The target is the ribosomal silencing factor RsfS from Chloroflexota.

Target sequence: MLEHINNTTNNSASDAARLTLDVASEKNATDIILMDMRSVCSFTDYFVVATAESRRQMQALVDDIDDTLRKLGTKPNHIEGTTEGGWILLDYVDFIVHVFSPEERDNYQIERYWRNAPVIFKIQ

Starting antibody Fv, with its heavy (HC) and light (LC) chains each numbered sequentially: VH: QVQLQQPGAELVKPGTSMKLSCKASGYTSTDALMHWVKQRPGQGLEWIGMISPEYGFTKYNENFKSKATLTVDKSSSTAYMQFSSLTSEDSAVYYCVRTQHYGSSGGGYKDYWGQGTTLTVSS VL: DIVLTQSPASLAVSLGQRATISCRASESVAFFGITVLHWYQQKPGQPPKLLIFRVSNLQSGIPVRFSGSGSRTDFTLTINPVEADDVATYYCHQFNGDTGTFGSGTKLEIK

The predicted pose of the binder on its target:
């Protein structure tokens, strides 16, 4: 854990985003982070970013996130990407989930692009 | 309700520097971005830059990097744009804009515009 | 920087008819899968007013006769039916977290 920010707001988007981190951790995703986007953009509150080591793991993780959140009444606005492309995005409007292959995680450098966004939680 | 208060008009001489203010009232959360927008008479909108009130970092339109400096005073909820050396090309209406995503069911995007300051740079 | 080019620069539409305004981006405005293209209405002497955010999401309080569509680089604002209150200039806008851009503007008139 390299950085932790105390300014955490309890709301339904924050709770759903944190649950998504737990699901990713339970499914053995790596480099799992929660980014606070509220002070760096105006289109969402949070990014959840995780790395899945294989296409099967990526698909299983996306399915489990979708299933878990739907059981709690949270439906995605849409889902984009493919396991073949190494990047799947689940758009819940108030938070965005990014699941990357290791290769595409390194290609997109999402943390560097959004380097001014505070990291709330980090799970290796 | 968030409201952004800007002076209505400013008249200044070329070659001077000045600072335009934008005071937020109502809800004063620091979870927003503050932008500045220029509009010359009869012309379109130009994005000048933004500042994060919470963290103080800024982003600028390249065309305005040497012209404008954005700052925030968090204690007074006031954003400022300072001009370096004014010319007649700086005569315009300047808007401050607060943008925010509402983290609620269904989601939302809100922006709040000041009424604008009409800046006239004249000899 | 991303350039937003609107067409037409102006148009005249009869009351009750459809108006269609196009916005083309010089490169994709889908940043990490999120398309950050918004539409604004501006009447003389007033600040711009947000109509549509993130391509197609209608802002609270905006009539359903306004709609947005598009993807990647090509976007459309549709007003159907056009009413007298719609006389204004319309702008597309994006802010990708790094730079912001407004479109060139489209002036709508009633003929």

All structures and outcomes here are computational predictions, and none comes from an assay.

Problem: Step 1 makes HC G107Y in CDR-H3 and LC V36M in CDR-L1. What do two larger side chains do?

Solution: Computed binding holds level, so the starting design remains the running best. HC G107 only grazes target V93, and tyrosine finds no lasting partner. LC M36 rests against target F43 just as valine does, so the added bulk seems to buy little.

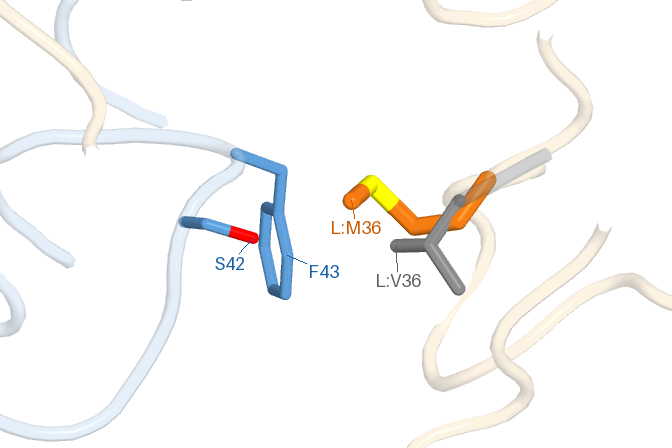
LC V36M beside target S42 and F43, with the old side chain gray, the new one orange and target residues blue. The close-ups each come from a single predicted structure, whose polar contacts are dashed; the discussion ignores those that don't recur across predictions.

Problem: How does the design respond to HC L33Y in CDR-H1 with LC R54N in CDR-L2?

Solution: It is far less likely to bind, by the model, and the pair is dropped. HC L33 normally lies against target S39, V40 and C41, while LC R54 hydrogen-bonds to the backbone of target F43 and forms a salt bridge with D91. The variant has no reliable pose, so crowding by tyrosine and loss of the positive charge are only possible explanations.

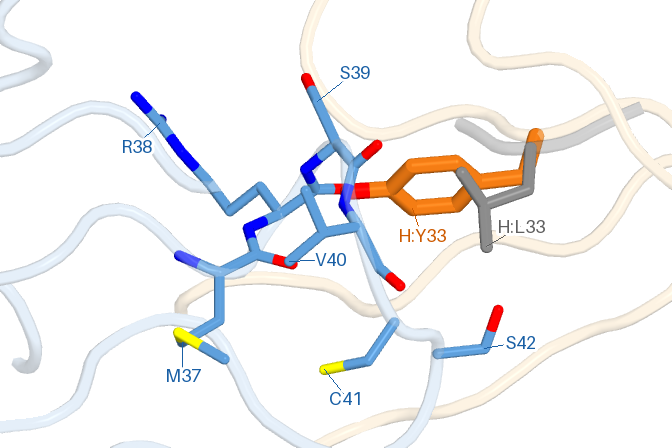
HC L33Y near target M37 through S42, with the variant overlaid on the earlier design's pose.

Problem: What follows from HC S104Y in CDR-H3 and LC F32V in CDR-L1?

Solution: Predicted affinity decreases, and neither is kept. LC F32 spreads across target W87, Y108, I110, Y113 and W114, a largely aromatic patch well suited to a flat ring. Valine reaches only W87 and I110. Meanwhile, HC Y104 trades a backbone hydrogen bond to target D94 for contact with N11 and S12. Either loss could matter.

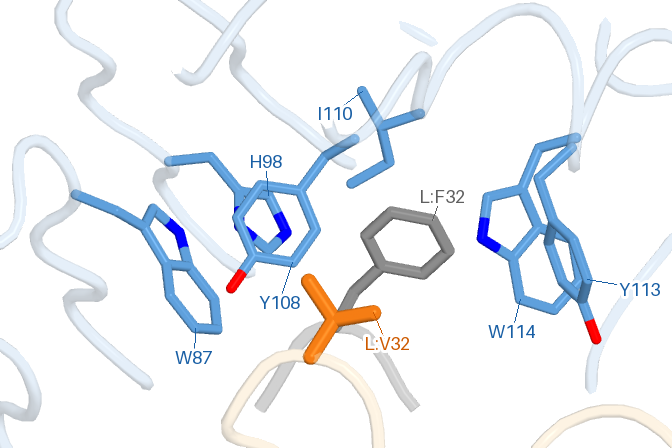
LC F32V among target W87, H98, Y108, I110, Y113 and W114.

Problem: Step 4 pairs HC K59V in CDR-H2 with LC R54K. How does altering these basic residues play out?

Solution: Predicted affinity is about the same, and the running best stands. Valine removes a positive charge near target R115 but makes no stable contact. LC K54 stays positive yet only brushes target F43, D91 and V93, without arginine's bonds. Relieved repulsion may offset the lost bonds, or both effects may be small.

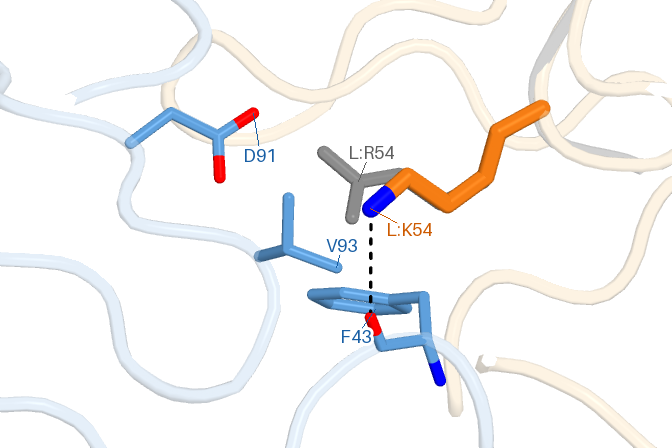
LC R54K near target F43, D91 and V93.

Problem: Where do HC Q100E in CDR-H3 and LC V36L take the design?

Solution: Computed binding goes down, so both are set aside. Leucine keeps valine's contact with target F43. Glutamate loses glutamine's faint touch on target S42, and neighbouring HC H101 switches its hydrogen bond from target D94 to D45. A new acid near these aspartates might be unfavourable, but the contacts do not settle the cause.

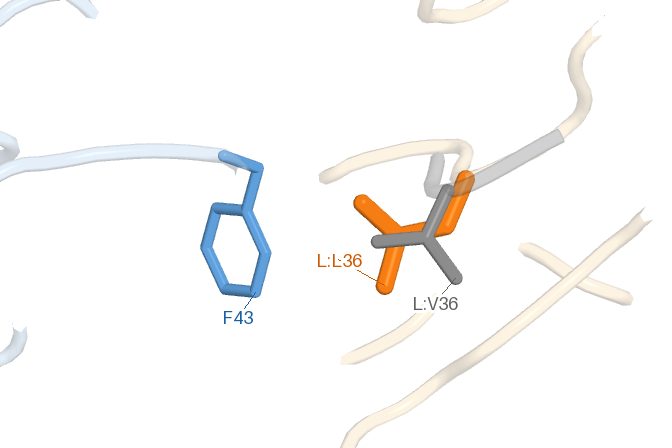
LC V36L next to target F43.

Problem: What happens with adjacent substitutions in CDR-L1, LC F32L and G33S?

Solution: Computed binding drops sharply, and the starting design stays. No trustworthy pose emerges. Leucine removes the ring that covers the target's aromatic patch, while serine adds a side chain where glycine skims target E80, W87 and L89. Glycine may permit a close approach or a loop shape that serine cannot.

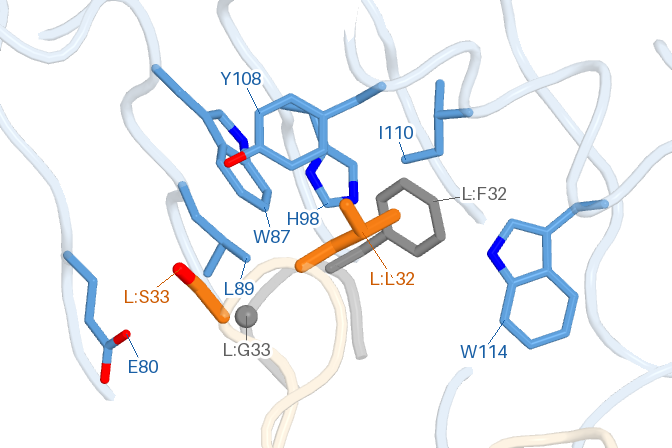
LC F32L and G33S with target E80, W87, L89, H98, Y108, I110 and W114.

Problem: Step 7 makes HC Y109E alone. What does exchanging a ring for an acid in CDR-H3 do?

Solution: Predicted affinity increases, and this becomes the running best. Tyrosine leans on target S42, whereas glutamate has no consistent contact. Elsewhere, LC D98 gains a hydrogen bond to target Y113, HC Y55 reaches target V40, and HC L33 leaves target S39. The benefit may come from the interface settling differently, since the new side chain's contacts do not explain it.

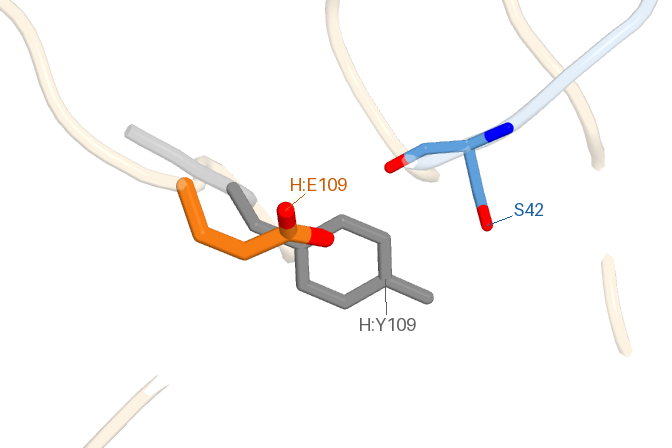
HC Y109E near target S42.

Problem: With HC E109 in place, how do HC Y102L in CDR-H3 and LC R54F fare?

Solution: The model rates the variant much less likely to bind, and it is discarded. In the running best, HC Y102 contacts target F43, V93 and D94, and its backbone hydrogen-bonds to D45. Leucine offers less surface, and phenylalanine cannot reproduce the salt bridge from LC R54 to target D91. The pose is too uncertain to tell which matters.

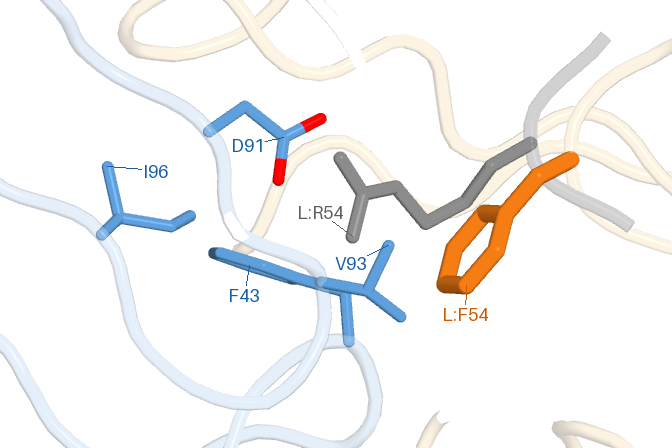
LC R54F with target F43, D91, V93 and I96.

Problem: What if an arginine enters CDR-H2 through HC Y55R while another leaves through LC R54W?

Solution: Predicted affinity decreases steeply, leaving the running best unchanged. The model cannot place this variant with confidence. HC Y55 lies on target S39, V40 and P118, a mostly nonpolar surface with no acid to receive arginine. Tryptophan also removes the charge facing target D91. Every large loss involving LC R54 so far takes that charge away, though always alongside another substitution.

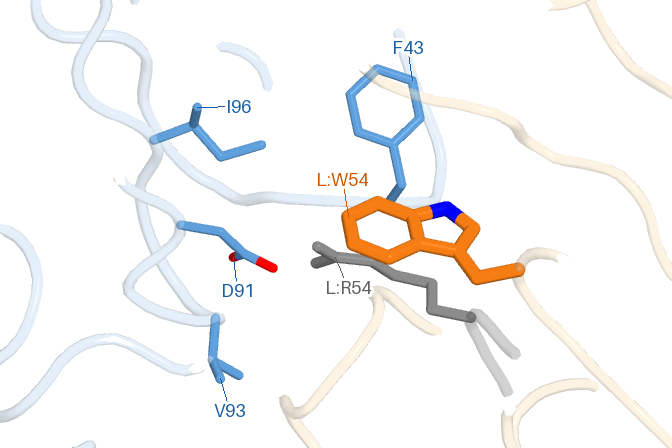
LC R54W with target F43, D91, V93 and I96.

Problem: Step 10 tries HC L33F by itself. How does a ring compare with leucine here?

Solution: Computed binding goes down, so leucine stays. Phenylalanine keeps the contacts with target V40, C41 and S42 and adds S39. However, HC Y55 loses target P118, HC F57 loses target N116, and LC D98 loses its bond to target Y113. Despite new contacts from CDR-L2, the ring seems to nudge other loops out of place.

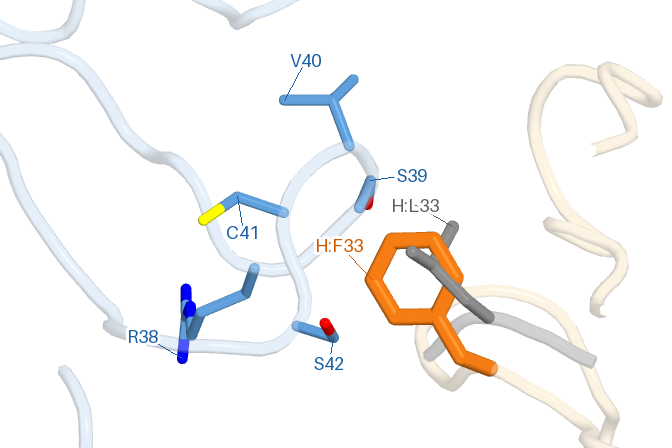
HC L33F against target R38 through S42.

Problem: What comes of combining HC D31Y in CDR-H1 with HC Y55L?

Solution: The design is more likely to bind, by the model, and both substitutions join the running best. HC Y31 replaces a backbone hydrogen bond to target S39 with packing against R38, whose long side chain can lie along a ring. HC L55 gives up target V40 but keeps S39 and P118. HC E109 now also meets target S42 and F43. The gain cannot be assigned to either substitution alone.

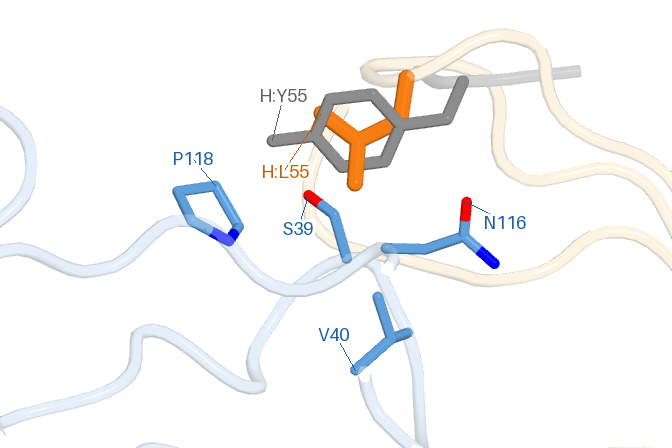
HC Y55L near target S39, V40, N116 and P118.

Problem: How does leucine serve in place of two aromatics, with HC Y31L and LC F32L?

Solution: Predicted affinity decreases, and both rings are retained. HC L31 has no steady hold on target R38. LC L32 still touches target W87, Y108 and I110 but misses Y113 and W114. As in step 3, a smaller nonpolar side chain covers only part of the patch, which probably contributes.

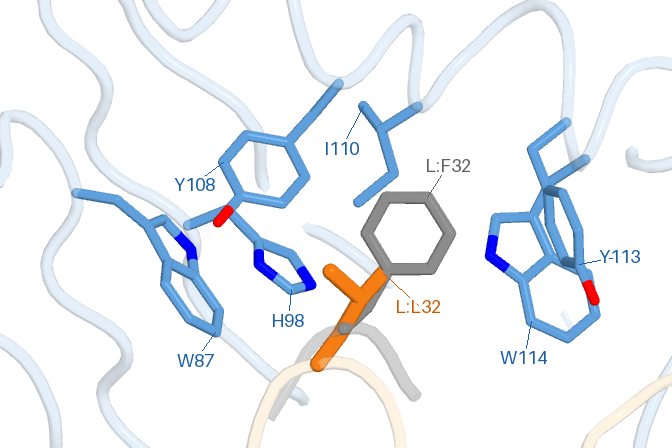
LC F32L among target W87, H98, Y108, I110, Y113 and W114.

Problem: Step 13 makes the single substitution HC L55S. What does a small polar residue do here?

Solution: Computed binding falls, and leucine is kept. Serine loses target P118 and scarcely reaches S39. Nearby, HC S52 loses its hydrogen bond to the backbone of target S39. Position 55 appears to need enough nonpolar bulk to reach the proline, which both leucine and tyrosine supply.

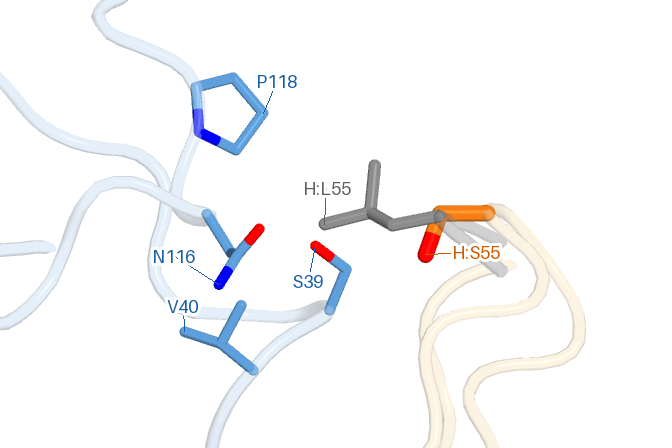
HC L55S near target S39, V40, N116 and P118.

Problem: What is the effect of HC H101Y and G107H, both in CDR-H3?

Solution: By the model, the variant is less likely to bind, so it is not carried forward. Like histidine, HC Y101 contacts target S42, F43, T44 and V93 and hydrogen-bonds to D94. It also reaches target D45, and its bond to the target backbone moves from F43 to V93. HC H107 finds no stable partner, and HC E109 loses target F43. The contacts give no clear reason for the decline.

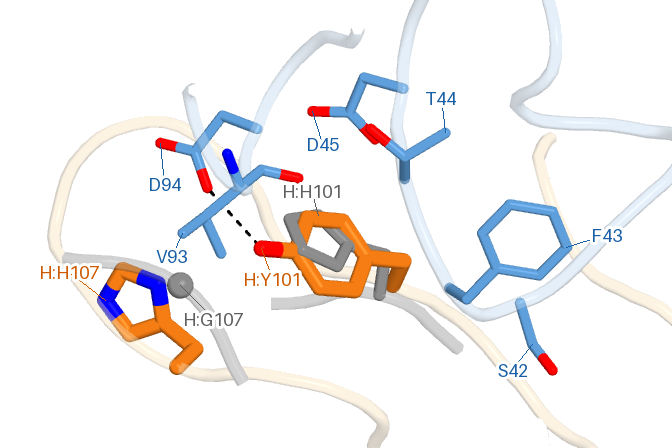
HC H101Y and G107H with target S42 through D45, V93 and D94.

Problem: And how does HC H101F do with LC F31A in CDR-L1?

Solution: Computed binding goes up, making this the running best. HC F101 gives up histidine's hydrogen bonds but lies across target S42 through D45, V93 and D94. The side chain of HC S104 now hydrogen-bonds to target D94, perhaps taking over that polar role. LC A31 contacts target F43 and W114 where phenylalanine touched Y113, suggesting that a smaller residue lets the loop sit differently. Either substitution, or both, could be responsible.

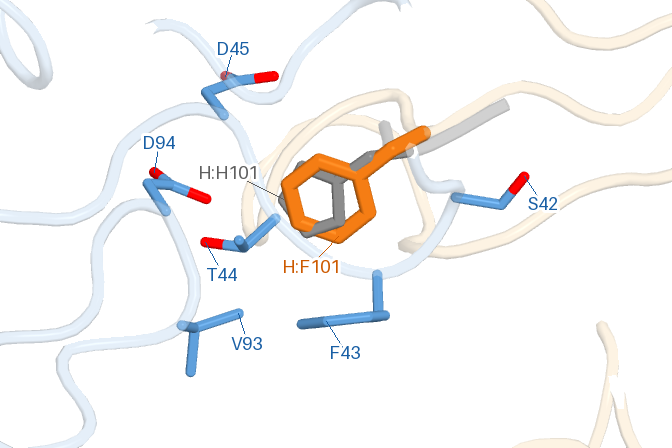
HC H101F against target S42 through D45, V93 and D94.

Problem: Step 16 brings HC L33R and, in CDR-L1, LC I34L. What is the result?

Solution: Predicted affinity decreases greatly, and both are rejected. Arginine adds hydrogen bonds to the backbone of target R38 and C41, and LC L34 adds target L89 and D91 to isoleucine's F43 and I96. LC R54 also regains its salt bridge. Yet HC S52 loses its bond to target S39, and HC F101 loses target D45 and D94. A long, charged residue at HC 33 may displace its neighbours, much as phenylalanine seems to.

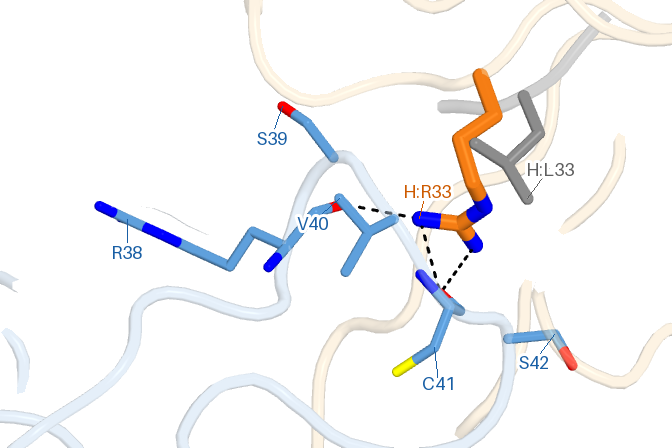
HC L33R against target R38 through S42.

Problem: How do HC S104G and, in CDR-L3, LC D98L affect the design?

Solution: Computed binding barely moves, and the running best stays. Glycine keeps the backbone hydrogen bond to target D94 but loses serine's side-chain bond and its contact with V93. LC L98 rests on target Y113, which aspartate hardly reaches. These changes may cancel, or neither may count for much.

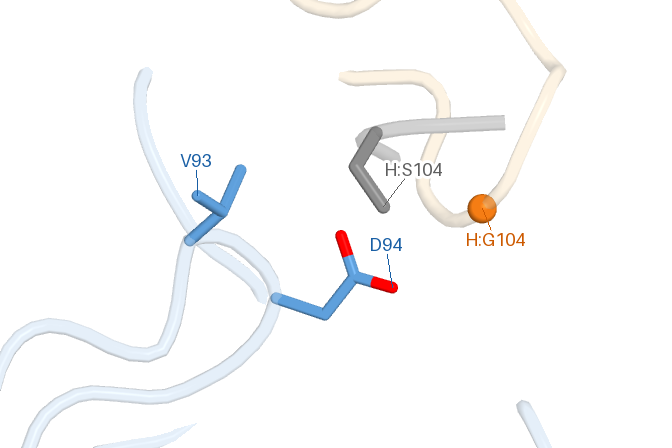
HC S104G near target V93 and D94.

The overall best design comes from step 15. It carries HC D31Y, Y55L, H101F and Y109E with LC F31A, has a confidently modelled interface, and is predicted to bind far better than the start.

Its sequence: VH: QVQLQQPGAELVKPGTSMKLSCKASGYTSTYALMHWVKQRPGQGLEWIGMISPELGFTKYNENFKSKATLTVDKSSSTAYMQFSSLTSEDSAVYYCVRTQFYGSSGGGEKDYWGQGTTLTVSS VL: DIVLTQSPASLAVSLGQRATISCRASESVAAFGITVLHWYQQKPGQPPKLLIFRVSNLQSGIPVRFSGSGSRTDFTLTINPVEADDVATYYCHQFNGDTGTFGSGTKLEIK

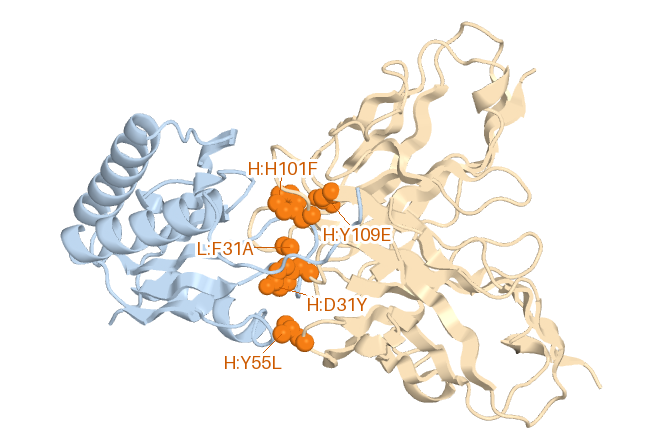
The whole final complex, with the target pale blue, the binder pale orange and side chains that differ from the start as orange spheres.

The predictions favor a close, mostly nonpolar fit around the target loop from R38 to D45. The clearest preferences, from single substitutions, are leucine over phenylalanine at HC 33 against target V40 and C41, leucine over serine at HC 55 against target P118, and glutamate over tyrosine at HC 109 near target S42.

Paired substitutions point more tentatively to aromatic rings at HC 31 on target R38, at HC 101 across target S42 to D45, V93 and D94, and at LC 32 on the target patch of W87, Y108, I110, Y113 and W114. They also favor small residues at LC 31, LC 33 and HC 104, the last bonding to target D94 through its backbone. The best design keeps LC I34 and V36 against target F43, and the hydrogen bonds from HC S52, HC T99 and LC N96 to target S39, S42 and Y113, respectively.

The predictions argue against enlarging HC 33, shrinking LC 32, or removing the positive charge at LC 54, although its salt bridge to target D91 does not persist in every pose. A substitution that gains contacts of its own can still lower computed binding, so check what the surrounding loops give up.